# Side-chain swaps in a minibinder against a HAD family phosphatase

The target is a HAD family phosphatase from Verrucomicrobiota, or possibly one domain of it.

Target sequence: MTQRAIVYPTEGFEGLIFDLDGTLIDSMEAHYEAMGQALEEEGGIGLFTKERYSELGGKPAADIVNLLNLENGLSMDARKVCERQHEILEGKVKSFEAIPEVANYAERYRGKIPMAVASAGTSKMVKSSLESVNMLSWFDVVLGSDEVKNGKPSPDIYLEAARRLKVNPGACVVFEDSEAGVCAAQSAGMKVVIVPPKD

Starting minibinder: MSPKDRFQRIVERVVDFLERKGIFKPEYSEEEIEKIKEELRKELGEEYDEDIVDFLLKHPEPLIIELEKRRKRRQ

This is the structural model for those sequences.
């Protein structure tokens, strides 16, 4: 079984910014399941396949609901779906596991280099996820989608992370697993390390 | 026409417009969005849907998917 190797930088940066889901934490299936269940409870049965998740998973949950409503002539309550998806996902947090290679790299720089997490999830969920794997204290800045105007692929979340870390964006390295996140980081003027999906 | 067919029809018309004008790009400023909406309003007439067009210009994934489908059909 051949796994693609991550090329970890050892120099030439002053800040590290990590995506959460699929990068630090093996949680992508849980997110897919939670969103799908929340949508079905609001009448959106069969609307959120793994293929759609792959296409839209970097977007805020409310934007996904709004798209699905427009696309299907529905009027699902985006706030209610998002709240329910959150509740379901919270019930899965204790089963989250760190992605070992990325977590080990982050641990080497803990307390040495300013580090942030920048995630499409809410700040509350990001903090809960990091707490569940005992990594919350590793990061100087933890940002969720609720703290920026525009989500990935907009650079907003990465630019805000760099600002709070007090590091020049050009001196930041971002770890990301998604196309939207890579685009966001590149638009922010940052170097990107791509984390491949699990086999 | 089903809601999905109507949505897809508008996606196709927006892609047609943006490609014909040579102005398709992944992000537009608010000023650009309003100018594009004004022209699309005229071009689409009764098919124009403010909520759908506004969403597509701010969240281009449906437009990108349509462009990819067109590229594959040409191959």
């Amino acid at each position: 079984m051949t796994q693609r190797a991550i090329v970890y930088p050892t120099e030439g940066f002053e800040g590290l910014i990590f995506d959460l889901d699929g990068t630090l934490i093996d949680s992508m299936e849980a997110h897919y399941e939670a969103m799908g269940q929340a949508l079905e409870e609001e009448g959106g049965i069969g609307l959120f396949t793994k293929e759609r998740y792959s296409e839209l998973g970097g977007k805020p949950a409310a934007d996904i609901v709004n798209l699905l409503n427009l696309e299907n002539g529905l009027s699902m309550d985006a706030r209610k779906v998002c709240e329910r998806q959150h509740e379901i996902l919270e019930g899965k947090v204790k089963s989250f596991e760190a992605i070992p290679e990325v977590a080990n790299y982050a641990e080497r720089y803990r307390g040495k280099i300013p580090m942030a997490v920048a995630s499409a999830g809410t700040s509350k969920m990001v903090k809960s996820s990091l707490e569940s794997v005992n990594m919350l204290s590793w990061f100087d800045v933890v940002l969720g989608s609720d703290e920026v105007k525009n989500g990935k692929p907009s650079p907003d979340i990465y630019l805000e992370a760099a600002r709070r870390l007090k590091v020049n964006p050009g001196a930041c390295v971002v770890f990301e697993d998604s196309e939207a996140g890579v685009c966001a980081a590149q638009s922010a003027g940052m170097k990107v390390v791509i984390v491949p999906p699990k086999d | 026409m089903s809601p999905k067919d109507r949505f897809q029809r508008i996606v196709e018309r927006v892609v047609d417009f943006l490609e014909r004008k040579g102005i398709f790009k992944p992000e537009y400023s608010e000023e650009e969005i309003e100018k594009i909406k004004e022209e699309l309003r005229k071009e689409l007439g009764e098919e124009y849907d403010e909520d759908i067009v506004d969403f597509l210009l701010k969240h281009p994934e449906p437009l990108i998917i349509e462009l990819e489908k067109r590229r594959k059909r040409r191959q």

Every structure and binding outcome here is a computed prediction, with no affinity measurement behind it.

## Step 1: F55H

With F55H, the modelled interaction gets much weaker than in the starting design, which serves as the template for comparison. Binder F55 sits in helix 3 and rests against target N66, L67 and L70, a helical patch dominated by leucines. Histidine keeps a flat ring but is smaller and far more polar, so it probably covers those leucines poorly. The variant cannot be placed reliably on the target, which leaves that explanation resting on the old contacts.

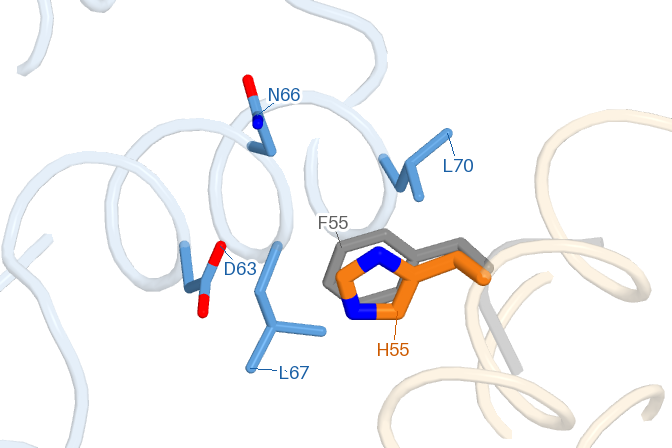
F55H near target D63, N66, L67 and L70, with the old side chain in gray, the new one in orange and target residues in blue. In every panel, a dashed line is a polar contact in that particular model; the text goes by what most predictions agree on, which may be fewer bonds.

## Step 2: F55H/E61D

F55H/E61D is expected to be a weaker binder than the template. Besides removing the phenyl ring again, it shortens binder E61 in helix 4, which lies along the target's loop residue K59 and forms a salt bridge with it. Aspartate keeps the charge but has less reach. The drop is smaller than with F55H alone, but neither variant has a trustworthy bound structure, so I would not read this as a rescue by D61.

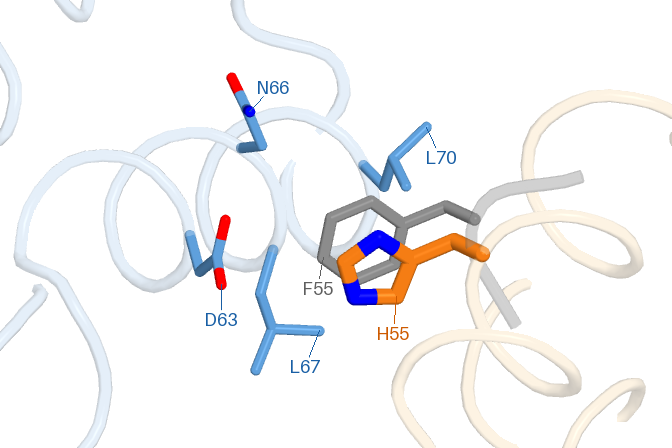
The F55H site in this variant, with target D63, N66, L67 and L70.

## Step 3: I64R

I64R is predicted to be harmless, with no real gain either. Binder I64, in helix 4, has no consistent contact with the target, whereas the longer arginine reaches target E179 and forms a salt bridge. A charge pair near solvent often does little more than repay the cost of shedding water and ordering a flexible side chain, which may be the case here. The swap is not kept.

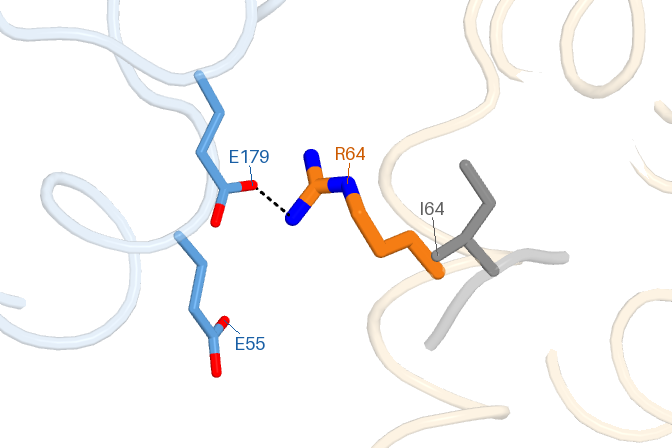
I64R shown with target E55 and E179.

## Step 4: F55H/I65M

The pair F55H/I65M is predicted to destabilize the complex severely. Binder I65, in helix 4, normally leans against target E55, and methionine replaces its branched side chain with a more flexible one. The model gives no dependable placement for this variant. Since F55H causes a similarly large loss by itself, we learn little about methionine at 65.

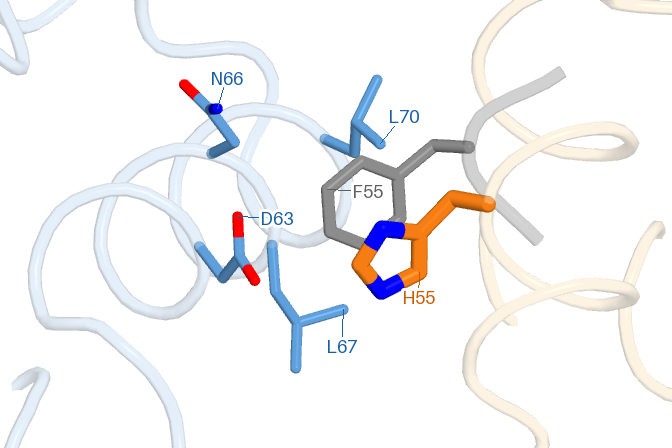
Position 55 of the binder, swapped from F to H, beside target D63, N66, L67 and L70.

## Step 5: E30L/I65V

The modelled interaction gets weaker with E30L/I65V. Binder position 30, in helix 2, makes no lasting target contact as either glutamate or leucine. At 65, valine is one carbon smaller than isoleucine and loses the contact with target E55. That makes I65V the likelier cause, although the swaps are not separated and E30L could act through the binder's fold or net charge.

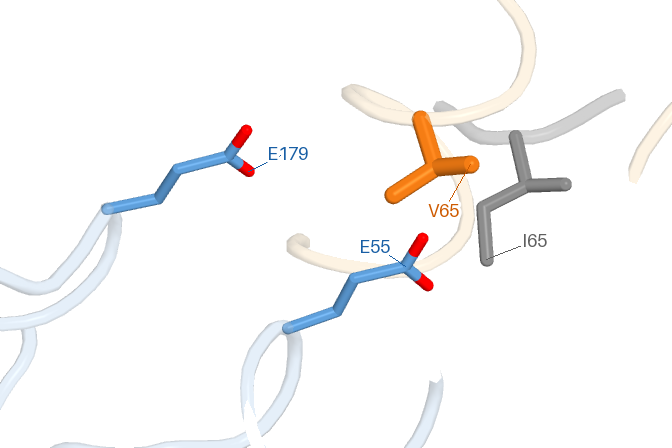
I65V alongside target E55 and E179.

## Step 6: K4R/I65N

K4R/I65N is expected to be a far weaker binder, and its position on the target is uncertain. In the template, binder K4 in helix 1 hydrogen-bonds to target E71 backbone to backbone, an interaction that arginine could in principle keep. I65N puts a short polar amide where a hydrocarbon side chain meets target E55, and asparagine is also a poor helix former. I suspect position 65 more, but K4R cannot be cleared.

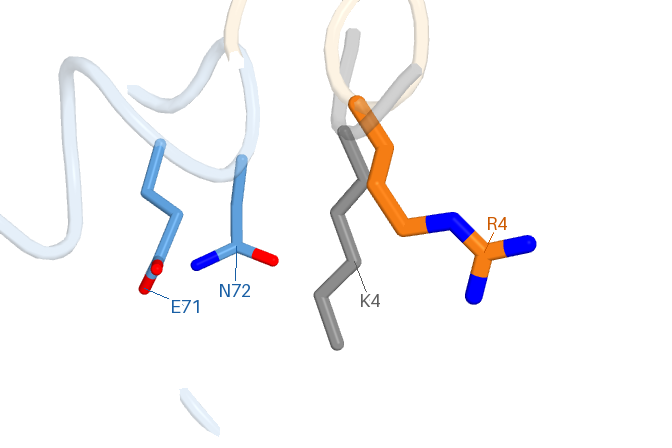
K4R near target E71 and N72, with the variant superimposed on the template's pose.

## Step 7: I52Y

On its own, I52Y is predicted to be very harmful. Binder I52 lies in helix 3, about a turn from F55, and also touches target L70. Tyrosine brings a bulky, rigid ring and a hydroxyl to a spot filled by a compact aliphatic group. Crowding at the interface or within the binder is plausible, but no reliable complex emerges to confirm it.

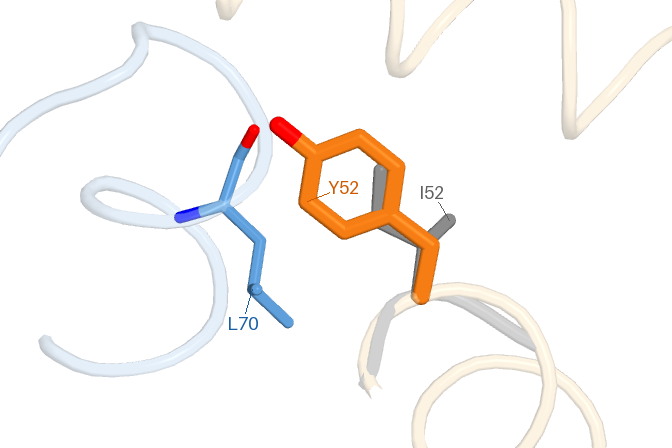
I52Y next to target L70, with the variant overlaid on the template's pose.

## Step 8: E27R/D51P

E27R/D51P leaves the modelled interaction about as strong as before. Binder E27, in a loop, only grazes target P153 and S154, while arginine settles against target P155. Binder position 51 in helix 3 just brushes target L70 as either aspartate or proline. The added loop contact brings no net benefit in this pair, and neither swap is carried forward.

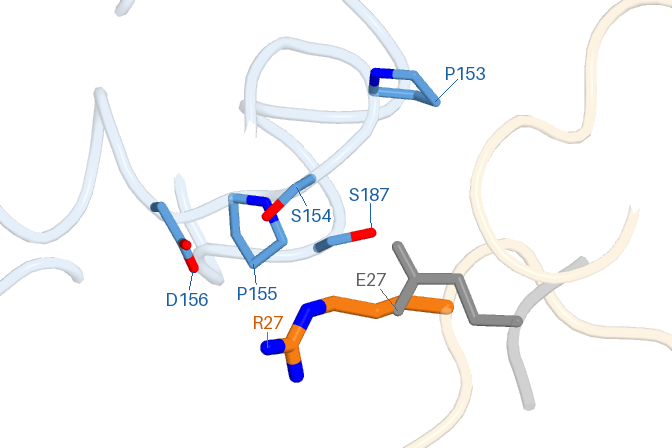
E27R with target P153, S154, P155, D156 and S187.

## Step 9: H59R/P62T

H59R/P62T is predicted to destabilize the complex. The binder's loop residue H59 hydrogen-bonds to target K59 and sits against target D63. Arginine gains a salt bridge to D63 but gives up the hydrogen bond, and it brings positive charge near the lysine. Meanwhile, binder P62 in helix 4 contacts target L67, which the more polar threonine hardly reaches. Either swap could be responsible, and the new salt bridge does not make up the difference.

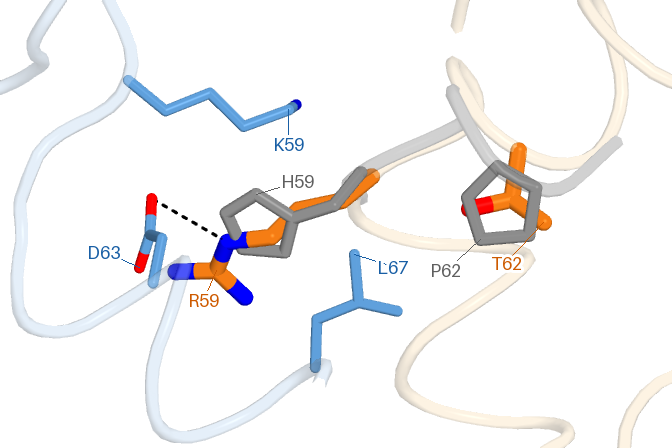
H59R and P62T among target K59, D63 and L67.

## Step 10: F7Q/E61N

With F7Q/E61N, the modelled interaction weakens drastically, and no convincing bound arrangement remains. Binder F7 in helix 1 covers target L67, L70 and E71, sharing the leucine patch with F55. Glutamine is a poor substitute for that nonpolar ring. E61N also removes the charge that pairs with target K59. Two kinds of interaction are disturbed together, so this step cannot divide the loss between them.

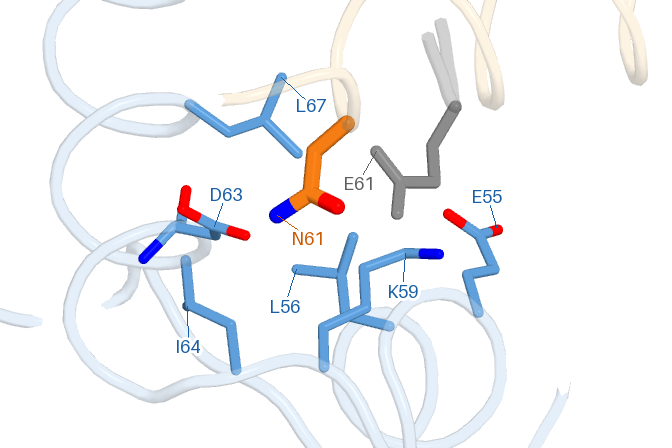
E61N with target E55, L56, K59, D63, I64 and L67.

## Step 11: E27R/E61D

E27R/E61D is expected to bind about as well as the template. Binder D61 keeps both the close contact and the salt bridge with target K59, so the shorter acid can still reach. Binder R27 only skims target S154 and P155 this time, suggesting that arginine has no firm seat there. The hydrogen bond from binder H59 to target K59 disappears without an evident net cost. The template stays as it is.

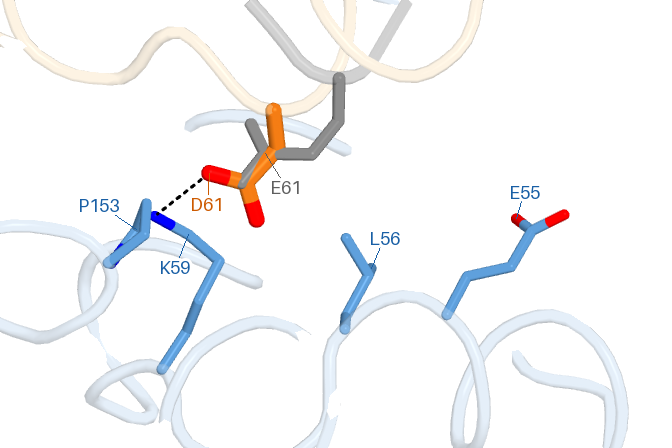
E61D beside target E55, L56, K59 and P153.

## Step 12: E30M/E61R

The swaps E30M/E61R are predicted to be harmful. Binder position 30 still has no persistent target contact. R61 stays against target K59 but trades that salt bridge for one with target E179, and binder H59 loses its interactions with target K59 and D63. Putting a positive side chain beside the lysine is the likely problem, though E30M is present too.

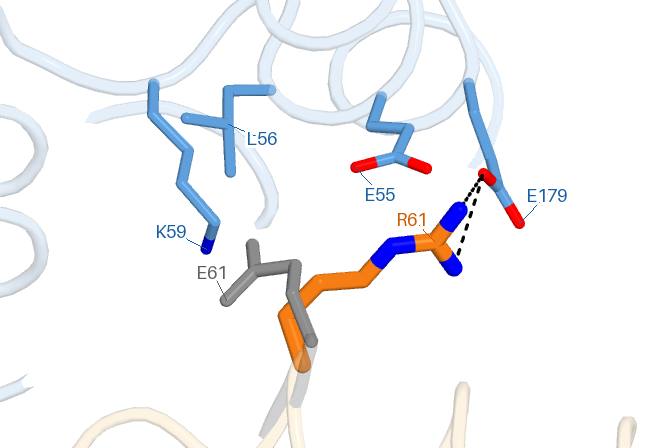
E61R shown with target E55, L56, K59 and E179.

## Step 13: E61T

E61T is predicted to be harmless, though not helpful enough to keep. Binder T61 remains against target K59 and replaces the salt bridge with a hydrogen bond, so a negative charge is apparently not essential here. Binder H59 again loses its contacts with target K59 and D63, which argues against those losses alone explaining step 12. The tolerance for a neutral residue also makes F7Q the stronger suspect in step 10, although asparagine need not behave like threonine.

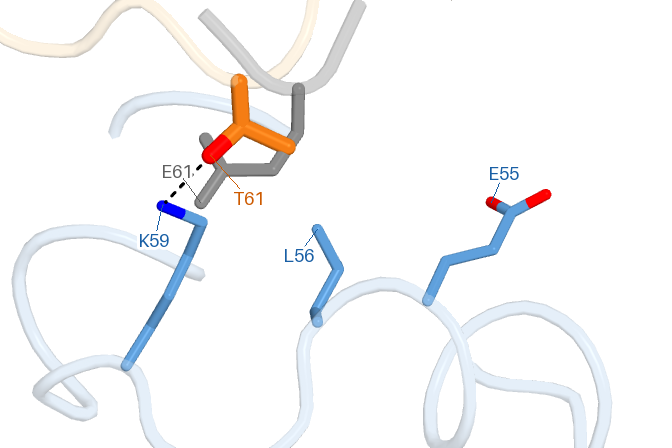
E61T near target E55, L56 and K59.

## Step 14: E61R

E61R by itself weakens the modelled interaction. Binder R61 hydrogen-bonds to the backbone of target E55 and still lies along target K59, but the salt bridge is gone, as is the hydrogen bond from binder H59. This swap is therefore sufficient to explain step 12. Since glutamate, aspartate and threonine are all tolerated, the trouble is probably arginine's positive charge, its bulk, or both.

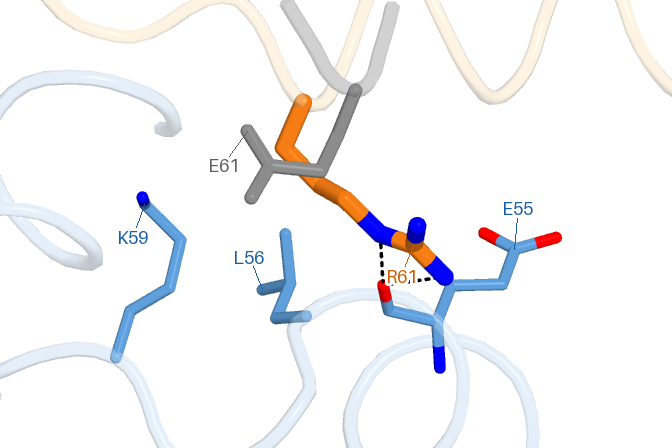
The single swap E61R with target E55, L56 and K59.

## Step 15: E61D/P62L

E61D/P62L is predicted to stabilize the complex greatly, and it becomes the template. Binder D61 holds the salt bridge with target K59 and now also nestles against target P153, E179 and A180. Binder L62 keeps the contact that proline makes with target L67 and extends to target K59.

The changes spread beyond these sites. The backbone of binder P26 hydrogen-bonds to target S187, binder H59 reaches target P153, and binder F55 loses touch with target N66. This suggests that the binder settles into a somewhat different position, perhaps because leucine adds nonpolar surface and lifts proline's backbone constraint. E61D brings no gain alongside E27R in step 11, but P62L is never tested alone, so the credit belongs to the pair.

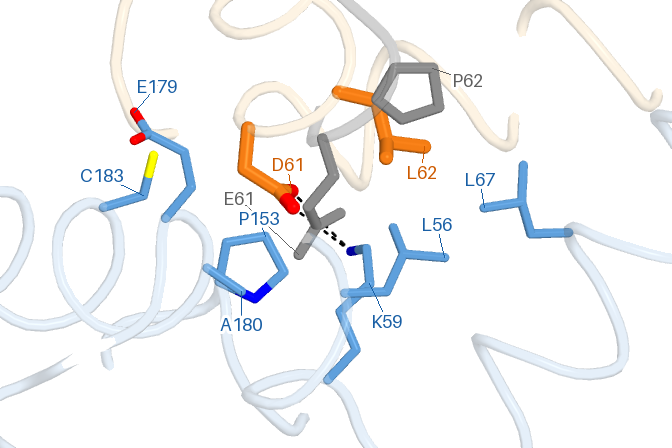
E61D and P62L with target L56, K59, L67, P153, E179, A180 and C183, the earlier binder being superimposed on the variant's pose.

## Step 16: E27Y

Adding E27Y gives what is expected to be a much stronger binder again, and it is carried forward. In the E61D/P62L template, binder E27 rests against target P155 and S187. Tyrosine instead lies across target P153, S154 and P155. Aromatic rings pair well with proline rings, which probably explains why it suits this stretch. Arginine shows no such benefit, though it is tried only in the starting background.

Elsewhere, binder F55 regains target N66, and binder K69 forms a salt bridge with target E55. The links from binder P26 to target S187 and from binder H59 to target P153 are lost. The predicted gain belongs to this one swap, but some of it may come through these adjustments.

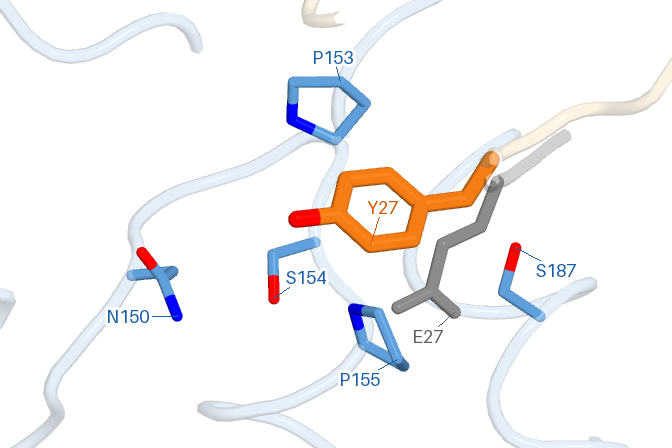
E27Y with target N150, P153, S154, P155 and S187.

## Step 17: E68K

E68K makes no appreciable difference to the modelled interaction. Binder E68 in helix 4 sits close to target E179, and lysine converts that like-charge pairing into a salt bridge. Binder L62 also recovers a contact with target K59 that the template lacks after E27Y. The contacts look better, so they do not explain the flat result. As with I64R, pairing with E179 brings no predicted gain, and the swap is not kept.

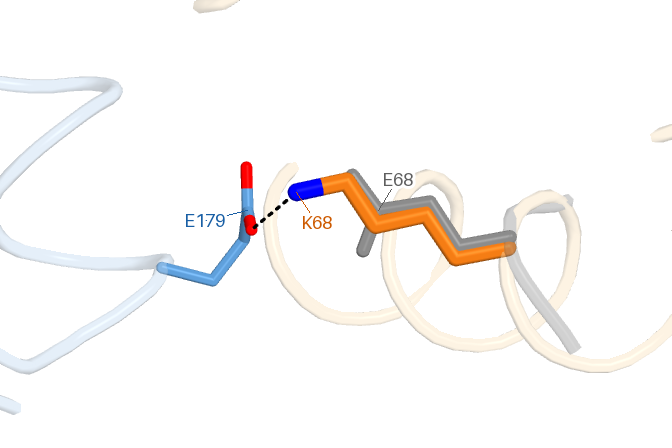
E68K next to target E179.

## The resulting design

The best design is the step 16 template, E27Y/E61D/P62L. It has a confidently modelled interface and is predicted to bind far more strongly than the starting minibinder.

Final sequence: MSPKDRFQRIVERVVDFLERKGIFKPYYSEEEIEKIKEELRKELGEEYDEDIVDFLLKHPDLLIIELEKRRKRRQ

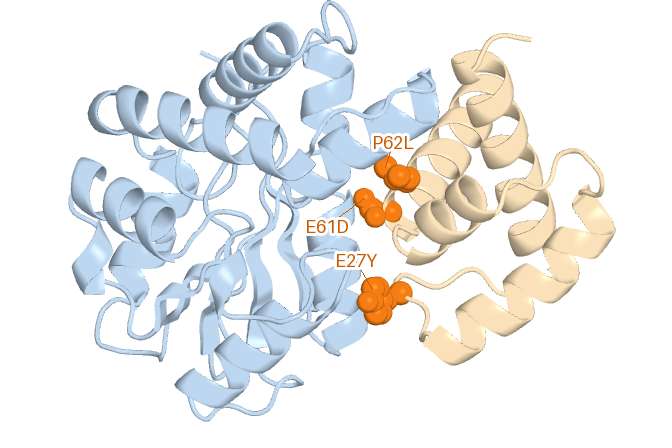
The whole final complex, with the target in pale blue, the binder in pale orange, and the side chains of E27Y, E61D and P62L as orange spheres.

## What this target wants from a binder

The predictions favor nonpolar cover over target L67 and L70, supplied by binder F7, F55 and L62. Keep phenylalanine at 55 and a compact aliphatic residue at 52, since F55H and I52Y are each predicted to be very harmful. Phenylalanine at 7 and isoleucine at 65, against target E55 and E179, also look worth keeping, although they are only changed alongside other swaps.

Around target K59, the models prefer aspartate at binder position 61 together with leucine at 62. Threonine at 61 is tolerated in the starting background, while arginine is best avoided. On the target's P153 to P155 stretch, they favor the aromatic ring of binder Y27.

New salt bridges to target E179 or D63 bring no predicted improvement in any variant tried. The predictions instead favor preserving the leucine patch and fitting side chains closely around target K59 and the nearby prolines.